# Mutating a nanobody against a KTSC domain

The target is a KTSC domain-containing protein from Acidobacteriota, and the sequence used may be just one domain of it. The site is a patch of strands, including Phe32, Phe63 and Glu64, flanked by loop residues such as Glu33 and Leu62 and by helical Lys57 and Lys59.

Target sequence: MPSTVIAAMHYDAASHVLTIVYRGKRGVYHYFEVPPEEYAAFRAATSKGTYLNEIFKPKGYLFERQKASASG

The binder is a 123-residue nanobody that meets this site through its CDR2 and CDR3 loops.

Starting nanobody: QVQLQESGGGLVQAGDSLRLSCAASGRTSSIIVMGWFRQAPGKEREFVAASGRGTRYADSVKGRFTISRNNAKNTVYLQMNSLKPEDTAVYYCVATTNIYYDGVNEPEAYDYWGQGTQVTVSS

Computed backbone of the complex, before any changes:
Amino acid sequence: MPSTVIAAMHYDAASHVLTIVYRGKRGVYHYFEVPPEEYAAFRAATSKGTYLNEIFKPKGYLFERQKASASG
Amino acid sequence: QVQLQESGGGLVQAGDSLRLSCAASGRTSSIIVMGWFRQAPGKEREFVAASGRGTRYADSVKGRFTISRNNAKNTVYLQMNSLKPEDTAVYYCVATTNIYYDGVNEPEAYDYWGQGTQVTVSS
């Protein structure tokens, strides 16, 4: 089911990085050291927006916002 | 209400190691991330490393620098190995109580900054 907040998710199991592409102008975020079971629960959530705000974000994973790069 | 004090900087030769320390005091119970930025002369402040739920490193230091944190002492350490002249900079300890709005690599994410400690790496 598409989310009104999340445009795409990608999980790199080798590096444990969850990438979230947000809809609108918010951009691309990389969340680090995310366990595979967290991603599995996130992917399976009925409402990904609710999971994001009520379960995922409070866990406090470190993250970086990907800078908008005209060259990249 | 949070104060940060760096120590351990100095002059070393390329290839040497140094260990920086940063002690936090004051209202430290709300700190969720501690880390390091650096600023070389004439350059912007550059993210080095952060420690919170996990750790992050700038690409330029990954594999050479290790951040660690002693939460009981509210102290963060930066072990710097295989130092290069391009690592020459003032190193700032940083801390924040809120990461939800800015990534750890952004200076604006950090509410508290130490005064800095000079690291000089001669060739």
């Amino acid at each position: 089911m598409p989310s009104t907040v999340i445009a795409a998710m990608h999980y790199d199991a080798a590096s444990h990085v969850l990438t979230i592409v947000y809809r609108g102008k918010r951009g691309v975020y990389h969340y680090f050291e995310v366990p595979p079971e967290e991603y599995a629960a996130f992917r399976a959530a009925t409402s990904k927006g609710t999971y994001l705000n009520e379960i995922f974000k409070p866990k406090g994973y470190l993250f970086e916002r990907q800078k908008a790069s005209a060259s990249g | 209400q949070v104060q940060l004090q760096e120590s351990g900087g100095g002059l070393v030769q390329a290839g040497d190691s140094l260990r920086l320390s940063c002690a936090a005091s004051g209202r430290t119970s709300s700190i969720i991330v501690m880390g390091w930025f650096r600023q070389a002369p004439g350059k912007e402040r550059e993210f080095v490393a952060a420690s919170g739920r996990g750790t992050r490193y700038a690409d330029s230091v990954k594999g050479r620098f290790t951040i660690s944190r002693n939460n009981a002492k509210n102290t963060v350490y930066l072990q710097m190995n295989s130092l290069k002249p391009e690592d020459t900079a003032v190193y700032y300890c940083v801390a924040t109580t809120n990461i939800y709005y800015d990534g750890v690599n952004e200076p604006e994410a950090y509410d508290y900054w130490g005064q800095g400690t000079q690291v000089t790496v001669s060739s």

All structures and binding effects here are computed, not measured. Numbering is sequential along each chain and follows no antibody scheme. Every mutation is in the nanobody, and each variant is built on and compared with the working design, the best one so far.

## Val104Arg and Asn105Pro

What happens when arginine and proline enter CDR3? Val104 rests on target Leu62 and makes a backbone-to-backbone hydrogen bond with Phe63, while Asn105 lies against target Glu64.

Predicted binding is reduced, and the variant cannot be placed reliably. Arginine may suit a leucine neighbor poorly, or proline may distort the paired backbone.

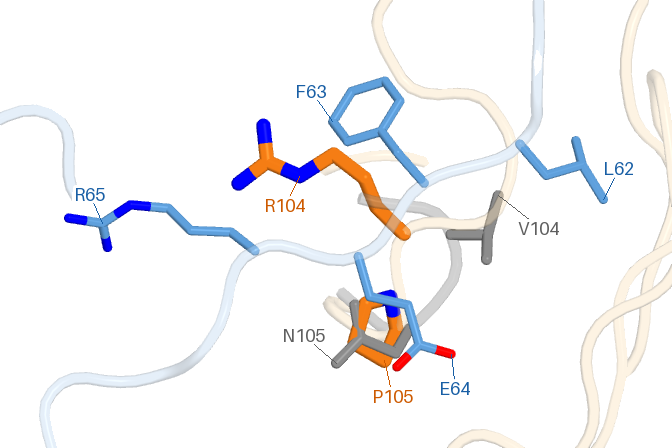
Val104Arg and Asn105Pro overlaid on the earlier pose near target Leu62, Phe63 and Glu64, with old side chains gray, new ones orange and target residues blue. Each close-up shows one of several predicted models, with close polar atoms joined by dashes; the discussion ignores those that don't recur across predictions.

## Gly54Asp and Arg56Lys

How does CDR2 respond to an added acid and a different base? Gly54 grazes target Glu33 and Leu62. Arg56 lies against target Phe32 and Leu62 and forms a salt bridge with Glu64.

The variant is a poorer predicted binder, with an uncertain pose. Aspartate may repel Glu33, and lysine keeps the charge but lacks arginine's broad, flat end.

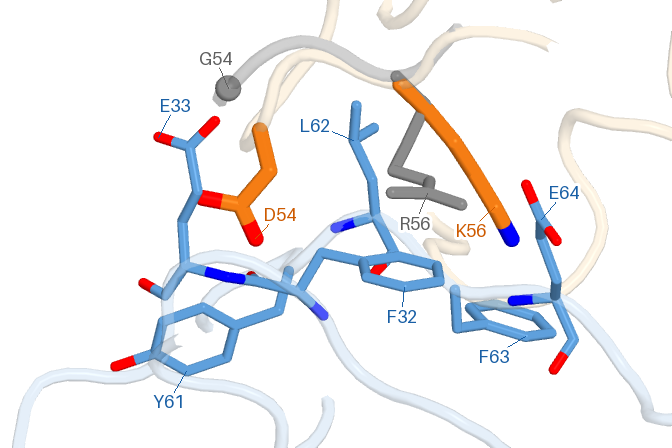
Gly54Asp and Arg56Lys overlaid on the earlier pose near target Phe32, Glu33, Leu62 and Glu64.

## Tyr100Asp and Tyr101Thr

What if two CDR3 tyrosines become small polar residues? Tyr100 leans on target Lys57, and Tyr101 only brushes target Phe63.

Predicted binding is improved, and this becomes the working design. Asp100 forms a salt bridge with Lys57, and backbone hydrogen bonds link Asp100 to target Arg26 and Thr101 to target Tyr29. Charge pairing plausibly helps, though neither mutation is tested alone.

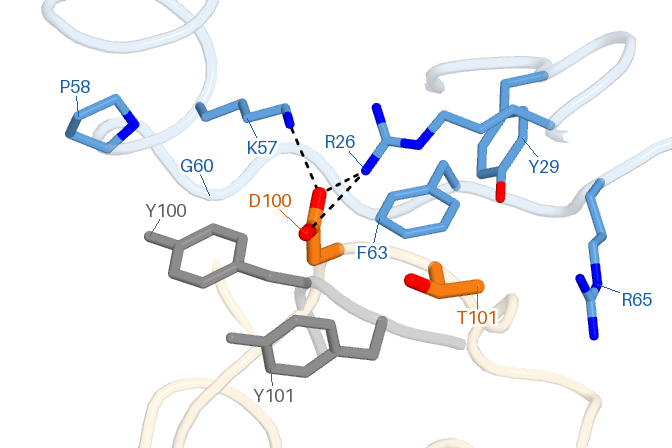
Tyr100Asp and Tyr101Thr with target Arg26, Tyr29, Lys57 and Phe63.

## Thr55Gly and Arg56Ile

What do glycine and isoleucine do in CDR2? Thr55 has a backbone hydrogen bond to target Glu33, and Arg56 spans target Phe32, Leu62 and Glu64.

Predicted affinity is much lower, and no dependable pose emerges. Isoleucine cannot form the Glu64 salt bridge, and glycine may loosen the loop.

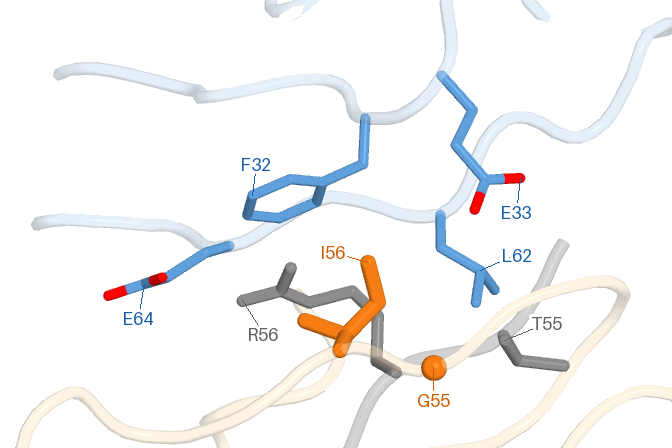
Thr55Gly and Arg56Ile with target Phe32, Glu33, Leu62 and Glu64.

## Ala50Lys and Gly54Tyr

How do larger side chains fare at two small CDR2 positions? Ala50 and Gly54 both skim target Leu62, and Gly54 also skims Glu33.

The pair is predicted to weaken binding sharply, leaving the pose unresolved. Crowding is one possibility, as is the cost of putting lysine's charge beside a leucine.

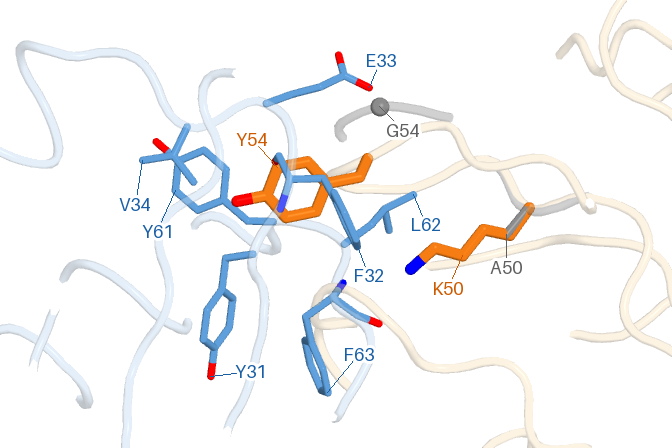
Ala50Lys and Gly54Tyr overlaid on the earlier pose near target Glu33, Tyr61 and Leu62.

## Ile99Pro and Asp102Leu

What follows from proline and leucine in CDR3? In the working design, Ile99 sits against target Gly60 and Phe63, and Asp102 forms a salt bridge with target Arg65.

Predicted binding is reduced. Pro99 only grazes Phe63, and Leu102 has faint contact with Phe63 and Arg65. Both the packing and the salt bridge are gone, and either loss could contribute.

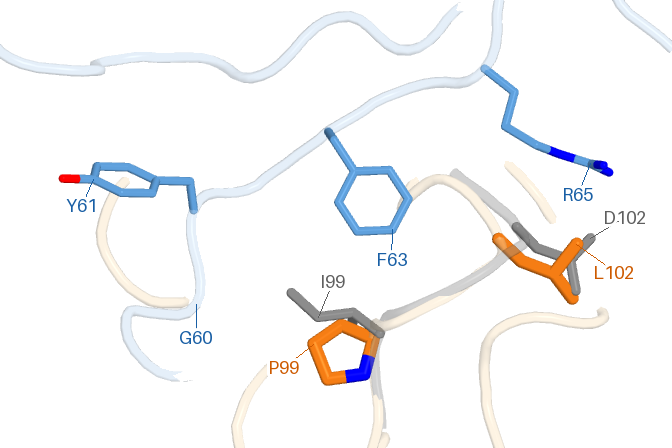
Ile99Pro and Asp102Leu with target Gly60, Phe63 and Arg65.

## Arg53Thr

How does threonine compare with arginine at this CDR2 position? Arg53 lies along target Lys59, Gly60 and Tyr61, hydrogen bonding to the Lys59 backbone and to Tyr61.

This mutation is predicted to weaken binding. Thr53 touches Gly60 and bonds to its backbone, but appears too short to cover the rest of that stretch.

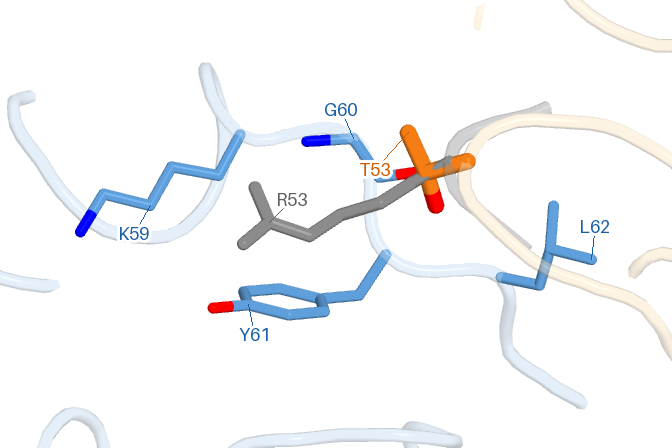
Arg53Thr with target Lys59, Gly60 and Tyr61.

## Asp100Glu and Val104Ile

What does one extra carbon at each of two CDR3 positions do? Asp100 pairs with target Lys57 and has a backbone hydrogen bond to Arg26. Val104 contacts target Leu62 and the Phe63 backbone.

The result is a poorer predicted binder. Ile104 keeps valine's contacts and adds Glu64, while Glu100 loses both partners and merely brushes Phe63. That points to position 100 as the likelier cause, without isolating it.

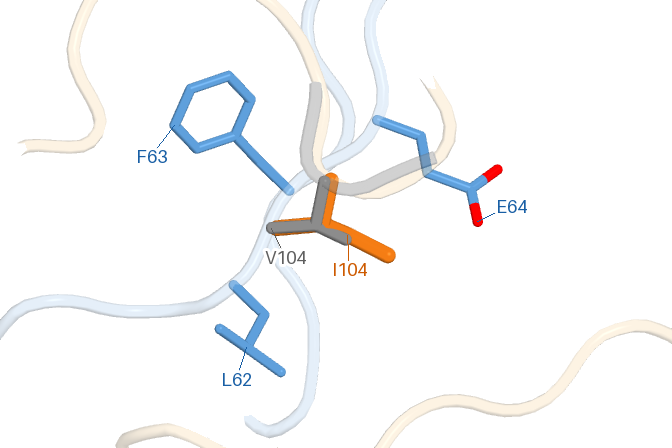
Val104Ile with target Leu62, Phe63 and Glu64.

## Thr101Tyr and Val104Met

What if tyrosine returns to 101 while methionine takes 104? Thr101 has a backbone hydrogen bond to target Tyr29, and Val104 sits on target Leu62, bonded to the Phe63 backbone.

Predicted affinity is lower, and the placement is uncertain. Tyrosine may undo the Tyr29 link, and flexible methionine may support the backbone pairing less well than valine.

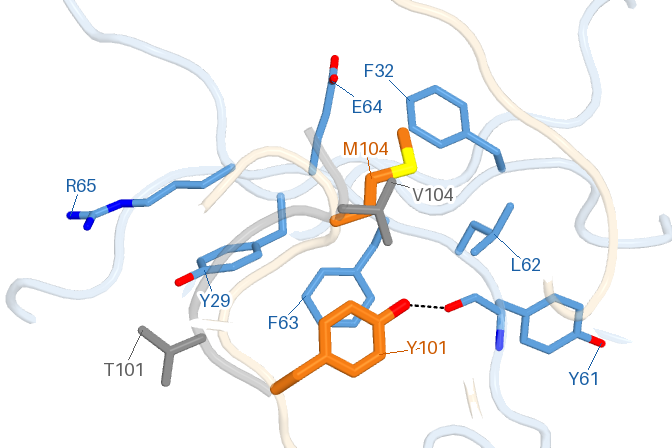
Thr101Tyr and Val104Met with target Tyr29, Leu62 and Phe63.

## Thr101Ser and Val104Arg

How do serine and arginine fare at the same positions? Thr101 links to target Tyr29, and Val104 to target Leu62 and Phe63.

Predicted binding is greatly reduced, with no trustworthy pose. Serine is the milder change, so arginine is the stronger suspect, although it is never tested alone.

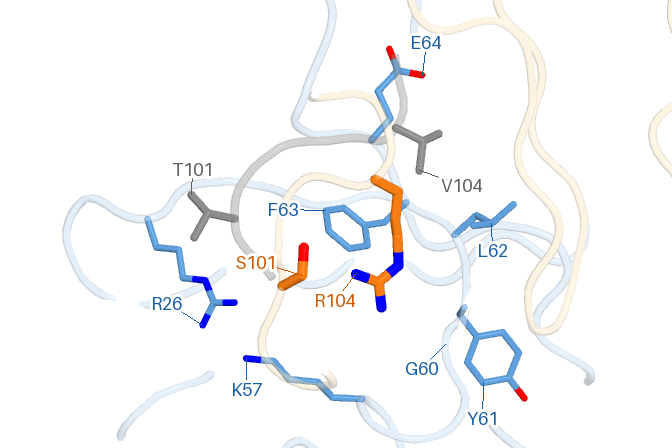
Thr101Ser and Val104Arg with target residues including Lys57, Leu62 and Phe63.

## Val104Leu

What does leucine do on its own at 104? Valine there provides the contact with target Leu62 and the backbone bond to Phe63.

This single mutation is predicted to weaken binding greatly, and the pose becomes unreliable. Being hydrophobic is evidently not enough. Valine and isoleucine, which both keep the Phe63 bond, branch next to the backbone and favor an extended conformation, whereas leucine branches farther out.

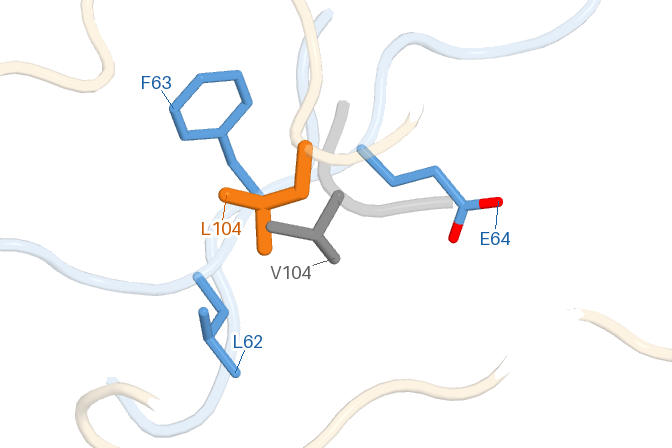
Val104Leu with target Leu62, Phe63 and Glu64.

## Gly54Ser and Asp102Ala

What comes of adding a hydroxyl to CDR2 and removing a charge from CDR3? Gly54 lightly touches target Glu33 and Leu62, and Asp102 pairs with target Arg65.

The variant is a better predicted binder and becomes the working design. Ser54 settles against Glu33, while Ala102 only grazes Phe63 and Arg65. The Asp102 salt bridge and Thr55's backbone bond to Glu33 both disappear, so neither seems essential. Serine may fill a small gap, but the credit cannot be divided.

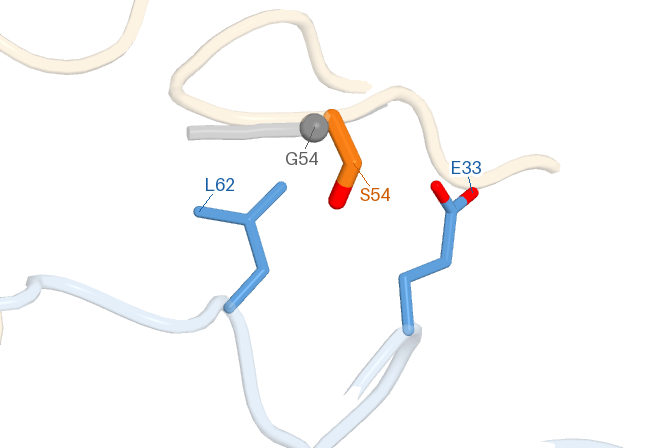
Gly54Ser with target Glu33 and Leu62.

## Glu106Asp

Does the length of this CDR3 acid matter? Glu106 forms a salt bridge with target Arg65.

Predicted affinity is far lower, and the variant has no reliable placement. The charge is the same, so reach is the likely issue: aspartate may fall short of Arg65, which has already lost Asp102 as a partner.

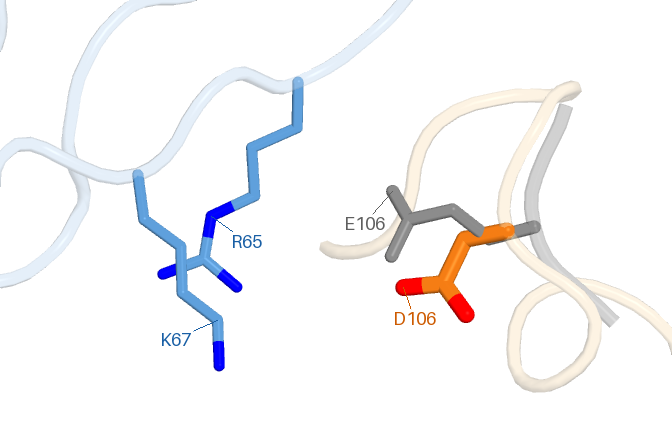
Glu106Asp with target Arg65 and Lys67.

## Ile99Phe

What does an aromatic ring do at this CDR3 position? In the current working design, Ile99 has only light contact with target Gly60, Tyr61, Leu62 and Phe63.

The mutation is predicted to strengthen binding and is carried forward. Phe99 presses against Leu62 and Phe63, probably because its larger ring covers hydrophobic surface that isoleucine only skims.

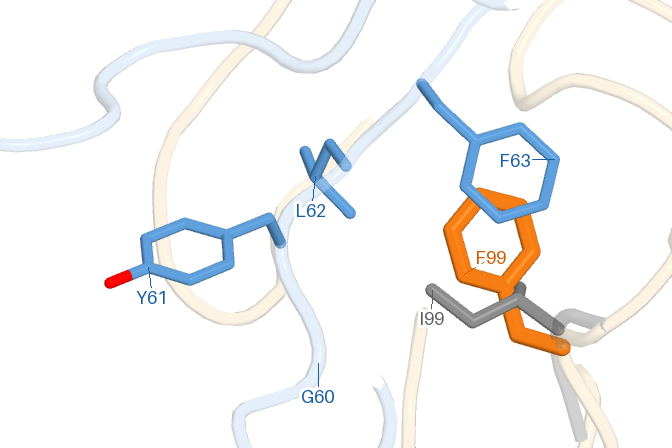
Ile99Phe with target Gly60, Tyr61, Leu62 and Phe63.

## Arg53Ser and Val104Gly

What happens when a side chain shrinks in each loop? Arg53 bonds to the target's Lys59 backbone and rests on Gly60 and Tyr61. Val104 engages target Leu62 and Phe63.

Predicted binding is much reduced, and the pose is in doubt. Serine lacks arginine's reach and glycine offers Leu62 no side chain, so both loops may lose their hold.

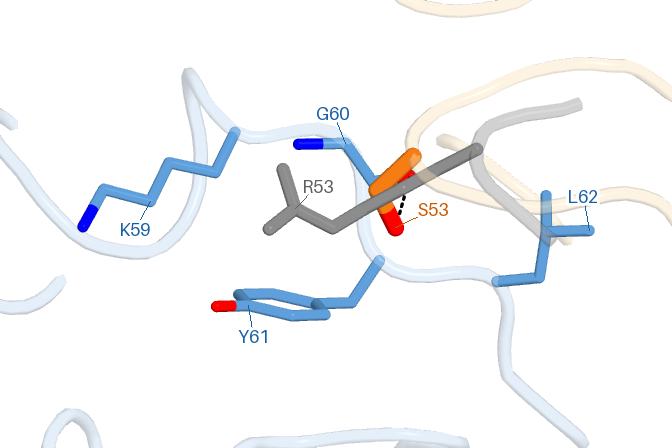
Arg53Ser with target Lys59, Gly60 and Tyr61.

## Arg56Gln and Asp100Val

What if two charged residues become neutral? Arg56 pairs with target Glu64 while lying on Phe32 and Leu62, and Asp100 pairs with target Lys57.

This is a far poorer predicted binder, without a credible pose. Neither replacement can form a salt bridge, which may explain the drop, though their shares are unknown.

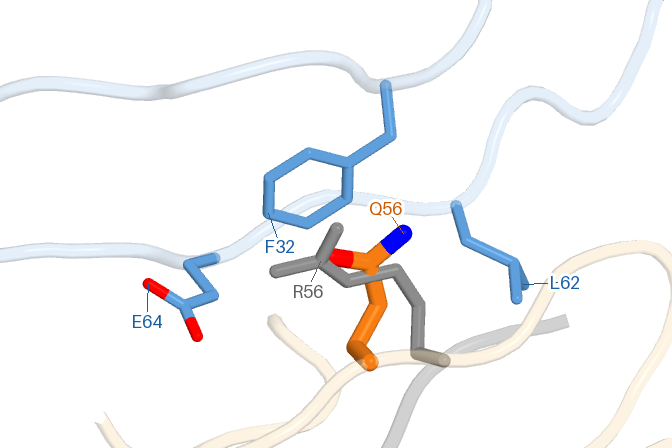
Arg56Gln with target Phe32, Leu62 and Glu64.

## Ser54Thr and Arg56Ser

How do threonine at 54 and serine at 56 change CDR2? Ser54 rests against target Glu33, and Arg56 contacts target Phe32, Leu62 and Glu64.

Predicted affinity falls steeply, and the placement cannot be trusted. Serine probably cannot span arginine's partners, and threonine's extra methyl may crowd position 54.

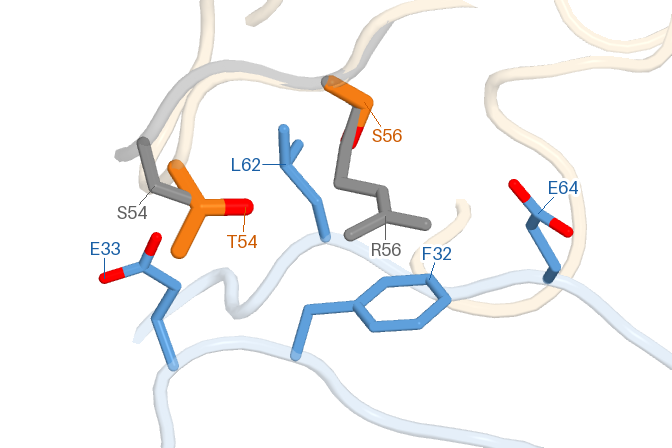
Ser54Thr and Arg56Ser overlaid on the earlier pose near target Phe32, Glu33, Leu62 and Glu64.

## Arg53Ser and Phe99Ile

What does serine at 53 do alongside a return to isoleucine at 99? Arg53 runs along target Lys59, Gly60 and Tyr61, and Phe99 covers target Leu62 and Phe63.

The pair is predicted to weaken binding substantially. Ser53 makes only a hydrogen bond to the Gly60 backbone, and Ile99 touches Gly60 and Phe63. Thr101 gains a backbone bond to target Arg65, but Asp100 loses its salt bridge with Lys57. Both mutations probably contribute, in line with the single changes at these positions.

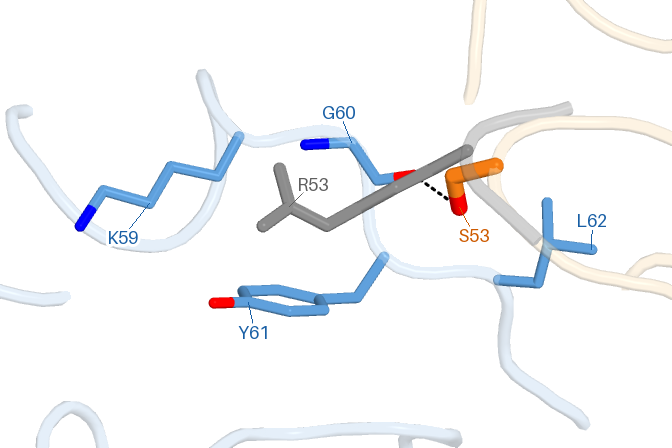
Arg53Ser with target Lys59, Gly60 and Tyr61.

## The resulting design

The best design carries Gly54Ser, Ile99Phe, Tyr100Asp, Tyr101Thr and Asp102Ala. It is a far better predicted binder than the starting nanobody, and its interface is modelled with confidence.

Final nanobody: QVQLQESGGGLVQAGDSLRLSCAASGRTSSIIVMGWFRQAPGKEREFVAASGRSTRYADSVKGRFTISRNNAKNTVYLQMNSLKPEDTAVYYCVATTNFDTAGVNEPEAYDYWGQGTQVTVSS

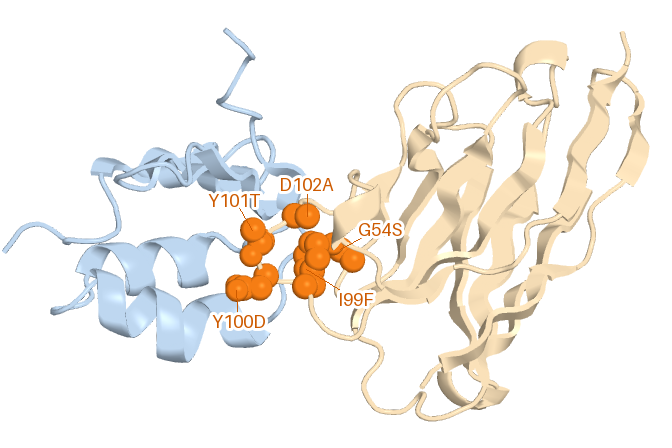
The final complex, with the target pale blue, the nanobody pale orange and side chains that differ from the start as orange spheres.

## What this target wants from a binder

The predictions favor hydrophobic cover for target Leu62 and Phe63. Nanobody Phe99 lies on both, Val33 in CDR1 adds contact with Leu62, and Val104 touches Leu62 while pairing with the Phe63 backbone. Position 104 appears to need a compact side chain branched near the backbone.

Around this center, they favor opposite charges of suitable length: nanobody Glu106 for target Arg65, Asp100 for Lys57, and Arg56 for Glu64. The evidence is direct at 106, while positions 56 and 100 change only in paired mutations. Nanobody Arg53 supplies the reach to follow target Lys59 through Tyr61.

At the edges, the favored design has small nanobody residues: Ser54 against target Glu33, Thr101 bonded to target Tyr29, and Ala102 in place of an acid. Nanobody Asn105 stays against target Glu64.

The predictions argue most directly against leucine at 104, aspartate at 106 and threonine at 53. With less certainty, they also disfavor replacing Arg56, lengthening Asp100, putting bulk or charge at 50 and 54, and introducing proline at 99 or 105.